# Tuning a minibinder against 3-hydroxyacyl-ACP dehydratase

The target is 3-hydroxyacyl-ACP dehydratase from Flavobacteriaceae.

Target sequence: MKIPITNLADLKKLLPHREPMMMVDSLLDFSEGKATVGFTILKDNLFVANNEFSETGLIEHMAQAAALYTGYKNYADNLPAKEGFIASIKTVSIQHLPKVNAYLKTEVAIVYELMHLTTVKLSIFNGNFEIANAEMNLMLNVS

Starting binder: MTDDEAIEKFKKAYSNASAKIDSKDKDILDLFTAMSDKLLKKIMEIYKDDKKKLKYIYFFFKYRAGDKAKKLLDEIEKLIK

Here is the predicted structure of the unmutated complex.
């Protein structure tokens, strides 16, 4: 599987999320501790109202971007897929709600890893403008 | 991974954790409270006749938001039955 990953079948191998709750559509770049995740906001998205993608949509998008980083890392390391989830959201700042058809690029950065807990920083860009950021704790490999 | 497998993995992952939202908790909680009506309207518009996707949406919000999504979950349950 080569980066950029833009097809749905390959994304489904990396994430447990399915339609209509998929809030990522591409893995654009990946390196140790970092990834760039793409997402085009479509009119029929559940988190769209009045042509805007909601705060809860942005939070879910960032959580799935972090999960996509983890999913690809396991794949690239020839590790079995591991189940993961958001354990907590430490901070979130939302400056602007993007509109339908916005193309988001979200930077994922690993801040801290200890055992099954991973702390990630996420920054959402619409063009050159950061529109939101968050820091989250993820729990991985909980059977 | 099949849709049924994804649902099962999602249920297991979220049944083992409690979500915690640090800083701005009140602002985010207010968004969850307001979210249910907008989400229900959208779900009814698009998925009211798609029981498989309604089940997936139900478990997603049950395990992501729990009691904060109770109104939404109750309404989706009526559509599944």
């Amino acid at each position: 599987m080569k980066i950029p990953i833009t097809n749905l079948a390959d994304l489904k191998k990396l994430l447990p999320h399915r339609e209509p709750m998929m809030m990522v559509d591409s893995l654009l770049d990946f390196s140790e501790g970092k990834a760039t995740v793409g997402f085009t906001i479509l009119k029929d998205n559940l988190f769209v109202a009045n042509n805007e993608f909601s705060e809860t949509g942005l939070i879910e998008h960032m959580a799935q971007a972090a999960a996509l980083y983890t999913g690809y890392k396991n794949y690239a390391d020839n590790l079995p897929a591991k189940e993961g989830f958001i354990a907590s959201i430490k901070t979130v700042s939302i400056q602007h709600l993007p509109k339908v058809n916005a193309y988001l690029k979200t930077e994922v950065a690993i801040v801290y890893e200890l055992m099954h807990l991973t702390t990630v920083k996420l920054s959402i860009f619409n063009g050159n403008f950061e529109i939101a950021n968050a820091e989250m704790n993820l729990m991985l490999n909980v059977s | 991974m099949t849709d049924d497998e994804a649902i099962e993995k999602f249920k297991k992952a979220y049944s083992n954790a409690s979500a915690k939202i640090d800083s701005k908790d009140k602002d985010i909680l207010d968004l969850f409270t307001a979210m249910s009506d907008k989400l229900l309207k959208k779900i009814m518009e698009i998925y009211k006749d798609d029981k498989k996707k309604l089940k997936y949406i139900y478990f997603f919000f049950k395990y992501r938001a729990g009691d904060k999504a109770k109104k939404l979950l109750d309404e989706i349950e009526k559509l599944i039955k």

However plausible they look, the structures and binding effects described here are all computed, not measured.

## Around the target's Pro20, Glu55 and Arg18

The first substitution, I57L, changes Ile57 in binder helix 3, which rests against the target's Pro20 and Leu46. In a word, the prediction is worse. The model cannot place the variant reliably, so the starting design remains the running best. Leucine is as large and as hydrophobic as isoleucine but branches differently, which may matter in this sequence context.

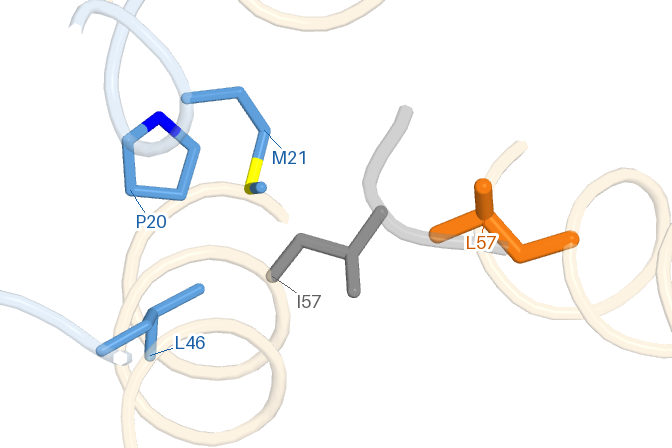
I57L laid onto the earlier pose, with the old side chain gray, the new one orange, and target Pro20, Met21 and Leu46 blue. Here and below, any dashes link polar atoms that lie close in one sampled model; the text counts only contacts that most of the models share.

L31D replaces Leu31 in binder helix 2, which touches target Glu55. According to the prediction, this variant binds worse than the running best, and it is dropped. No dependable binding arrangement emerges, but aspartate plausibly removes nonpolar surface while bringing one negative charge close to another.

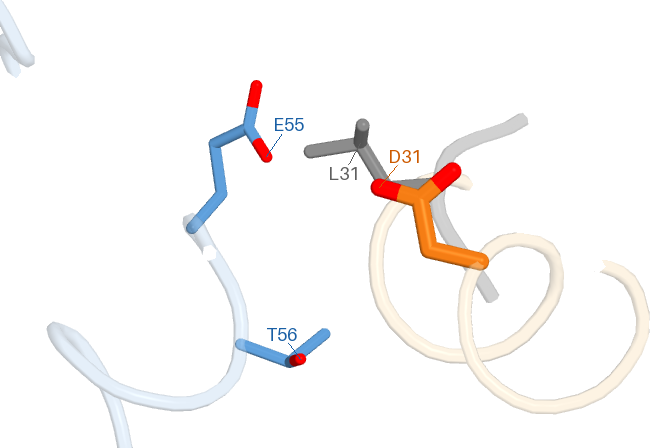
L31D beside target Glu55 and Thr56.

M1E alters the binder's Met1, which lies against target Pro16 and Arg18 and hydrogen bonds to Arg18 through its backbone. With M1E, the binder is expected to bind more readily, and it becomes the running best. Glu1 forms a salt bridge with Arg18, the likely source of the gain. Binder Lys12 and Ala13 also reach target Glu83 and Pro16 respectively, although binder Lys9 now sits near the similarly charged Arg18.

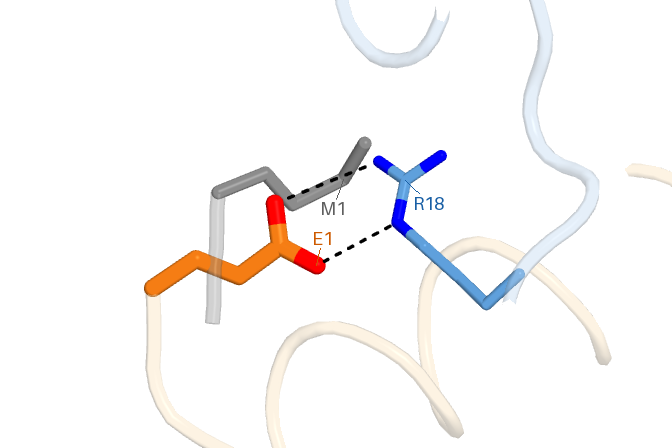
M1E with target Arg18, the old binder laid onto the new pose.

## Binder helix 3 against the target's loops

I57L is tried on the design carrying Glu1, where binder Ile57 still meets target Pro20 and Leu46. The modelled variant probably binds far less strongly and is not kept. Its placement is uncertain, so no contacts explain why this small change of shape costs so much.

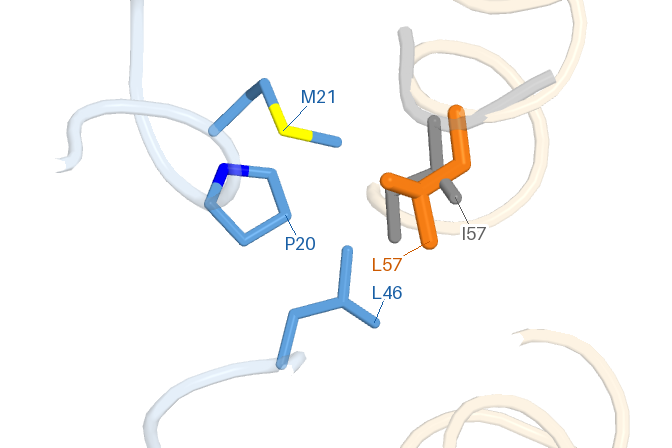
I57L next to target Pro20, Met21 and Leu46.

F60N exchanges binder Phe60, which leans on target Met21 and Glu60, for a small amide. The short verdict from the model is far worse, and Phe60 stays. No reliable complex is found; a reasonable inference is that asparagine cannot cover the methionine as a broad nonpolar ring does.

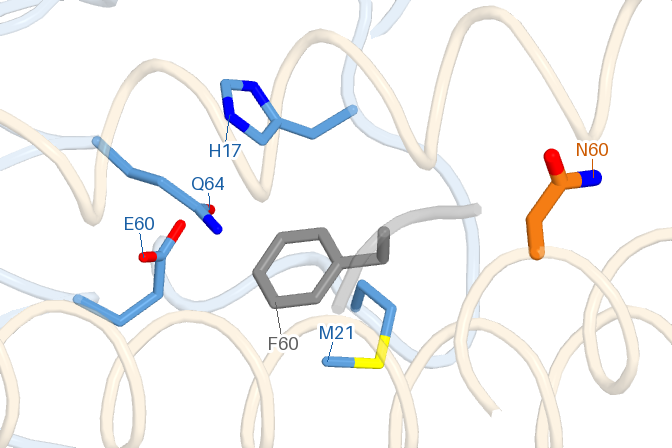
F60N laid onto the earlier pose, with target His17, Met21, Glu60 and Gln64.

I57F puts an aromatic ring in place of binder Ile57, the neighbor of target Pro20 and Leu46. The prediction has it binding far worse than the running best, which stands. The variant finds no convincing position, perhaps because the ring is too bulky for the space between these target loops.

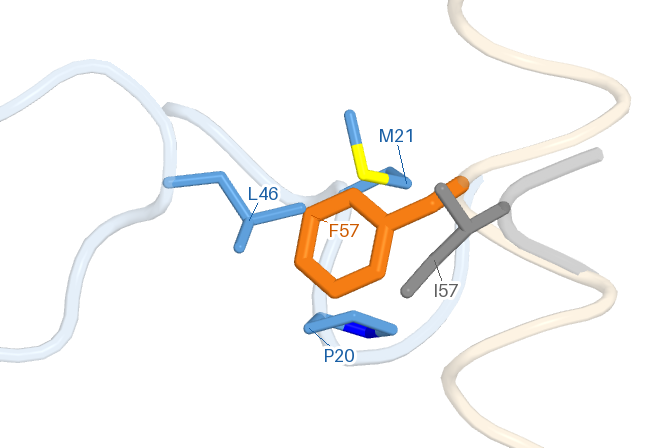
I57F laid onto the earlier pose, with target Pro20, Met21 and Leu46.

Y56F removes the hydroxyl from binder Tyr56, which touches target Arg18 and Met21 and hydrogen bonds to the Arg18 backbone. Carrying Y56F, the binder is predicted to bind far less readily, so tyrosine is retained. The new contacts cannot be trusted, but with the ring preserved, the missing hydrogen bond is the likeliest cause.

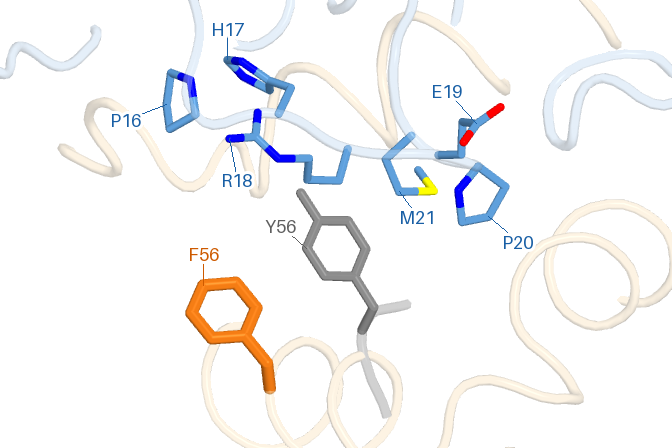
Y56F laid onto the earlier pose, along target Pro16 through Met21.

K53Q neutralizes binder Lys53, which only grazes target Glu19 and Pro20. The computed variant probably binds much less strongly and is discarded. It has no well-defined placement. Such light contact hardly explains the loss, though lysine may attract Glu19 without touching it closely.

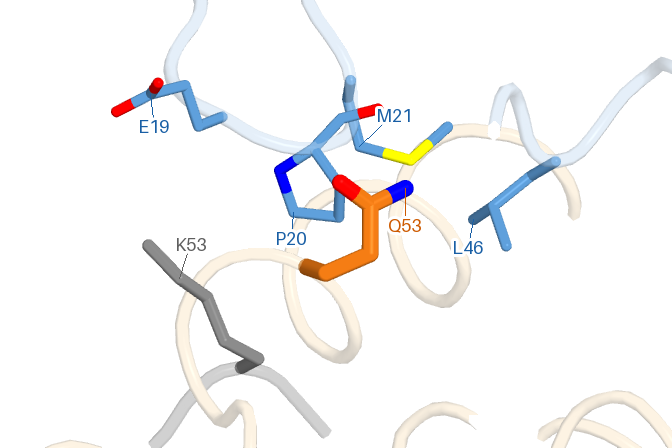
K53Q laid onto the earlier pose, with target Glu19, Pro20, Met21 and Leu46.

## The target's Asp44, Met21 and Phe85 regions

N16K/L29A/I46N changes three binder residues: Asn16 brushes target Phe85, Leu29 has no lasting target contact, and Ile46 rests on target Asp44. Summed up in a word, the prediction is better, and all three enter the running best.

Lys16 now lies against Phe85, and Asn46 hydrogen bonds to the Asp44 backbone. Binder Ala19 gains contact with target Ser88, and binder Phe32 with target Phe47, while binder Ala6 and Leu31 leave target Arg18 and Glu55. An amide may suit the polar surroundings of Asp44 better than a hydrocarbon, but no single substitution can take the credit.

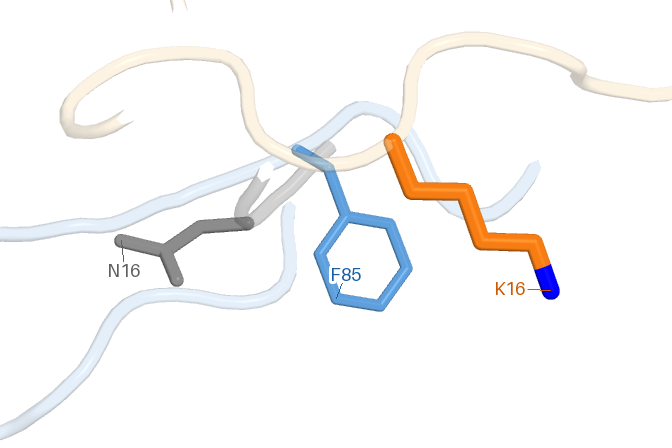
N16K with target Phe85, the old binder laid onto the new pose.

I57L is applied to this updated design, in which binder Ile57 touches target Pro20, Met21 and Leu46. According to the model, the variant binds better than the running best and replaces it. Leu57 keeps Pro20 and Met21 but releases Leu46, and binder Tyr56 gains contact with target His17. The same substitution lost on two earlier backgrounds, so its value depends on context. Perhaps the preceding substitutions seat the helices in a way that suits leucine.

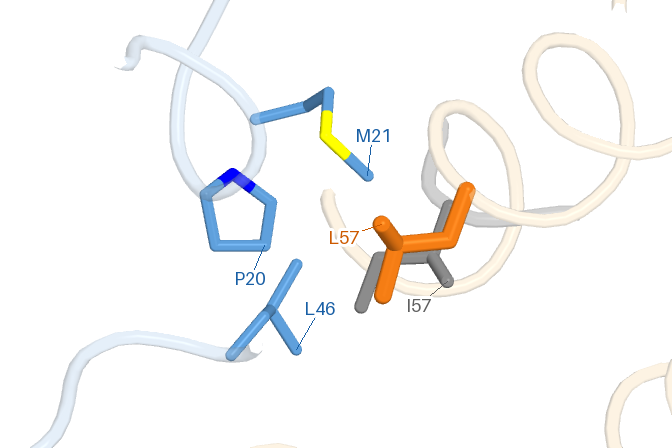
I57L among target Pro20, Met21 and Leu46.

Y14T shortens Tyr14 in binder helix 1, which lightly touches target Pro16, His17, Gly84 and Phe85. With this change the binder is expected to bind less readily, and Tyr14 stays. Thr14 makes no persistent target contact. Binder Ala17 and Lys20 reach target Ile86 and Met139, but binder Tyr56 and Leu57 lose target His17 and Met21. Threonine is probably too short to span the two target loops.

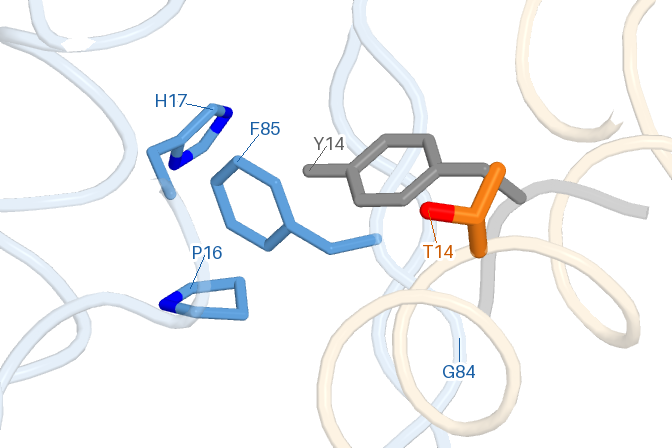
Y14T with target Pro16, His17, Gly84 and Phe85.

## Binder loops and helices across the target's strands and Glu60

S18P replaces binder Ser18, a loop residue with no regular partner on the target. The modelled variant probably binds more strongly and becomes the running best. Pro18 settles against target Met139. Its nonpolar ring suits methionine, and its restricted backbone may also steady the loop.

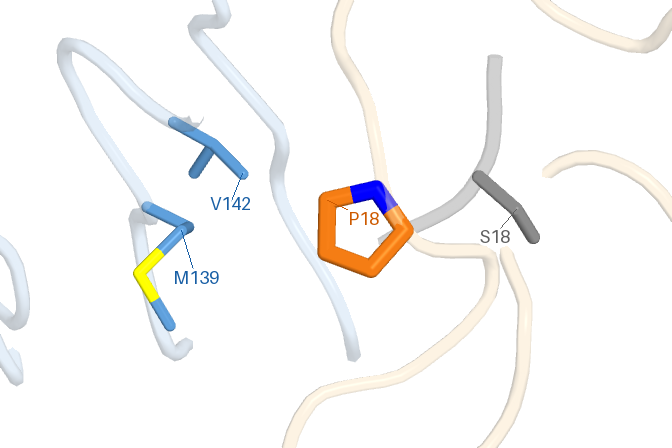
S18P with target Met139 and Val142, the old binder laid onto the new pose.

E1M/D25T/K53V removes three binder charges. Glu1 pairs with target Arg18; Asp25 hydrogen bonds to target Ser88 and Asn137 and lies along Ser88, Ile89 and Lys90; and Lys53 touches target Glu19 and Pro20. Put briefly, the prediction is far worse, and none is kept. The model offers no trustworthy complex. Losing polar interactions at separate sites could explain this, but the blame cannot be apportioned.

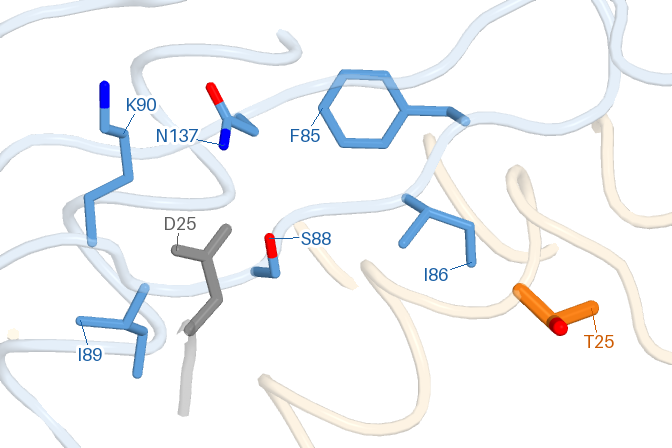
D25T laid onto the earlier pose, with target residues including Ser88, Ile89, Lys90 and Asn137.

F60Q substitutes glutamine for binder Phe60, which now rests on target Met21. By the prediction, this variant binds worse than the running best and is set aside. Gln60 still touches Met21, and new contacts include a salt bridge from binder Lys26 to target Glu55. However, binder Lys12 leaves target Glu83, and binder Tyr14 loses a hydrogen bond to target His17. As with asparagine, a polar amide seems a poor replacement for the ring beside methionine.

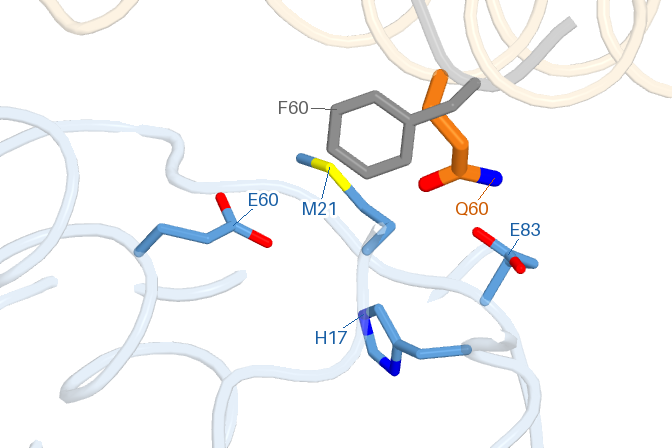
F60Q with target His17, Met21, Glu60 and Glu83.

E1A/K16Y/M35I alters binder Glu1, paired with target Arg18; binder Lys16, paired with target Glu83 and touching Val142; and binder Met35, lying on target Phe47, Ser54 and Thr56. So modified, the binder is predicted to bind less readily, and the running best is unchanged.

Ala1 has no steady partner, Tyr16 rests on target Phe85, and Ile35 keeps Phe47 and Thr56 but not Ser54. Binder Leu31 gains a backbone hydrogen bond to Thr56, while binder Tyr14 loses its bond to target His17 and its contact with Phe85, and binder Ile28 leaves target Ile59. The lost salt bridges are plausible causes, though no substitution is isolated.

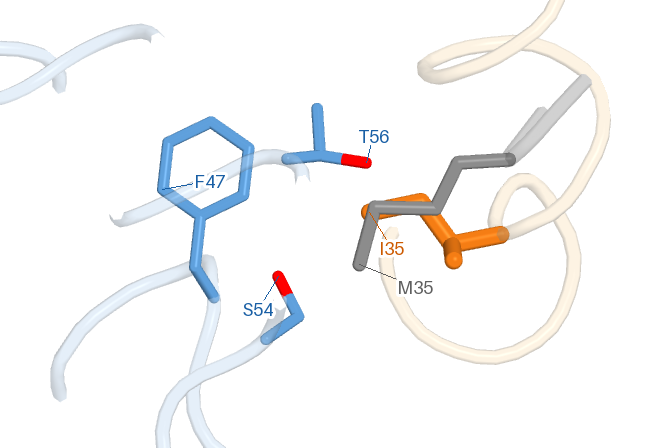
M35I against target Phe47, Ser54 and Thr56.

I21E places a carboxylate at binder Ile21, a loop residue touching target Asn137 and Met139. The computed variant probably binds far less strongly and is rejected. Glu21 finds no lasting contact, and the binder shifts on the target. Binder Tyr14 now hydrogen bonds to target Glu60 but leaves Phe85, and the salt bridge from binder Glu1 to target Arg18 breaks. Charge appears ill suited to the surface beside Met139.

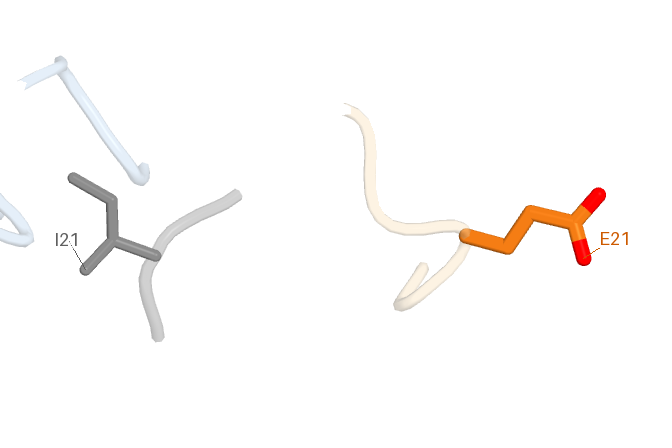
I21E with the old binder laid onto the new pose and no target residue near enough to draw.

R64L replaces Arg64 in binder helix 3, which forms a salt bridge with target Glu60. In short, the predicted result is far worse, and Arg64 stays. The variant cannot be placed with confidence. Leucine has no way to pair with glutamate, suggesting that this salt bridge helps anchor the helix.

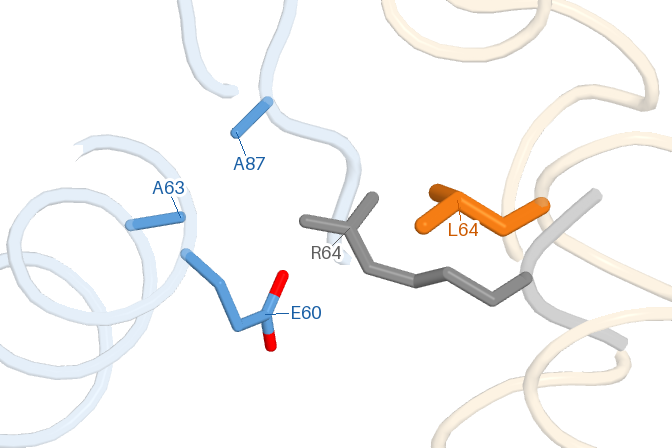
R64L laid onto the earlier pose, with target Glu60, Ala63 and Ala87.

## The whole interface

The overall best design carries M1E/N16K/S18P/L29A/I46N/I57L. It is predicted to bind far better than the start, with a confidently modelled interface.

Final binder: ETDDEAIEKFKKAYSKAPAKIDSKDKDIADLFTAMSDKLLKKIMENYKDDKKKLKYLYFFFKYRAGDKAKKLLDEIEKLIK

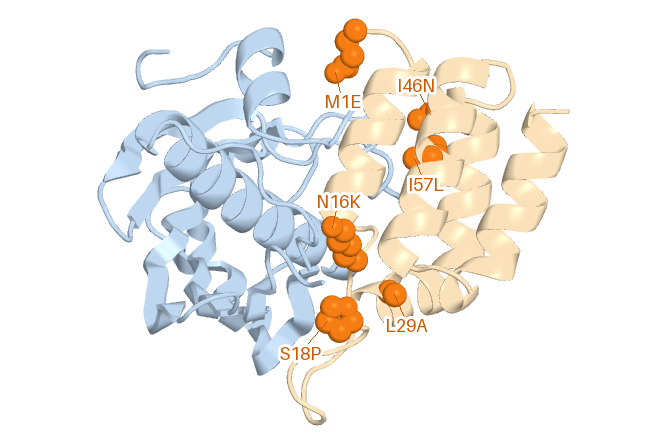
The final complex, with the target pale blue, the binder pale orange, and side chains that differ from the start as orange spheres.

The predictions favor a binder whose helix 3 covers the target loop from Pro16 to Met21. That calls for Tyr56 with its hydroxyl, the nonpolar ring of Phe60, and a medium aliphatic side chain at position 57, where the choice of leucine or isoleucine depends on the rest of the design. Binder Tyr14 supplies the reach between target His17 and Phe85.

They also favor complementary charges: binder Glu1 with target Arg18, binder Arg64 with target Glu60, and binder Lys53 near target Glu19. Binder Lys16, Asp25 and Asn46 add polar contacts with target Glu83, Ser88 and Asn137, and the Asp44 backbone respectively, though these positions were changed only in combinations.

Nonpolar side chains are preferred at binder Pro18 and Ile21, beside target Met139, and at binder Leu31, beside target Thr56 and Ile59. The predictions discourage acids at binder positions 21 and 31, amides at 60, phenylalanine at 56 or 57, a short side chain at 14, and removal of the positive charge at 53 or 64.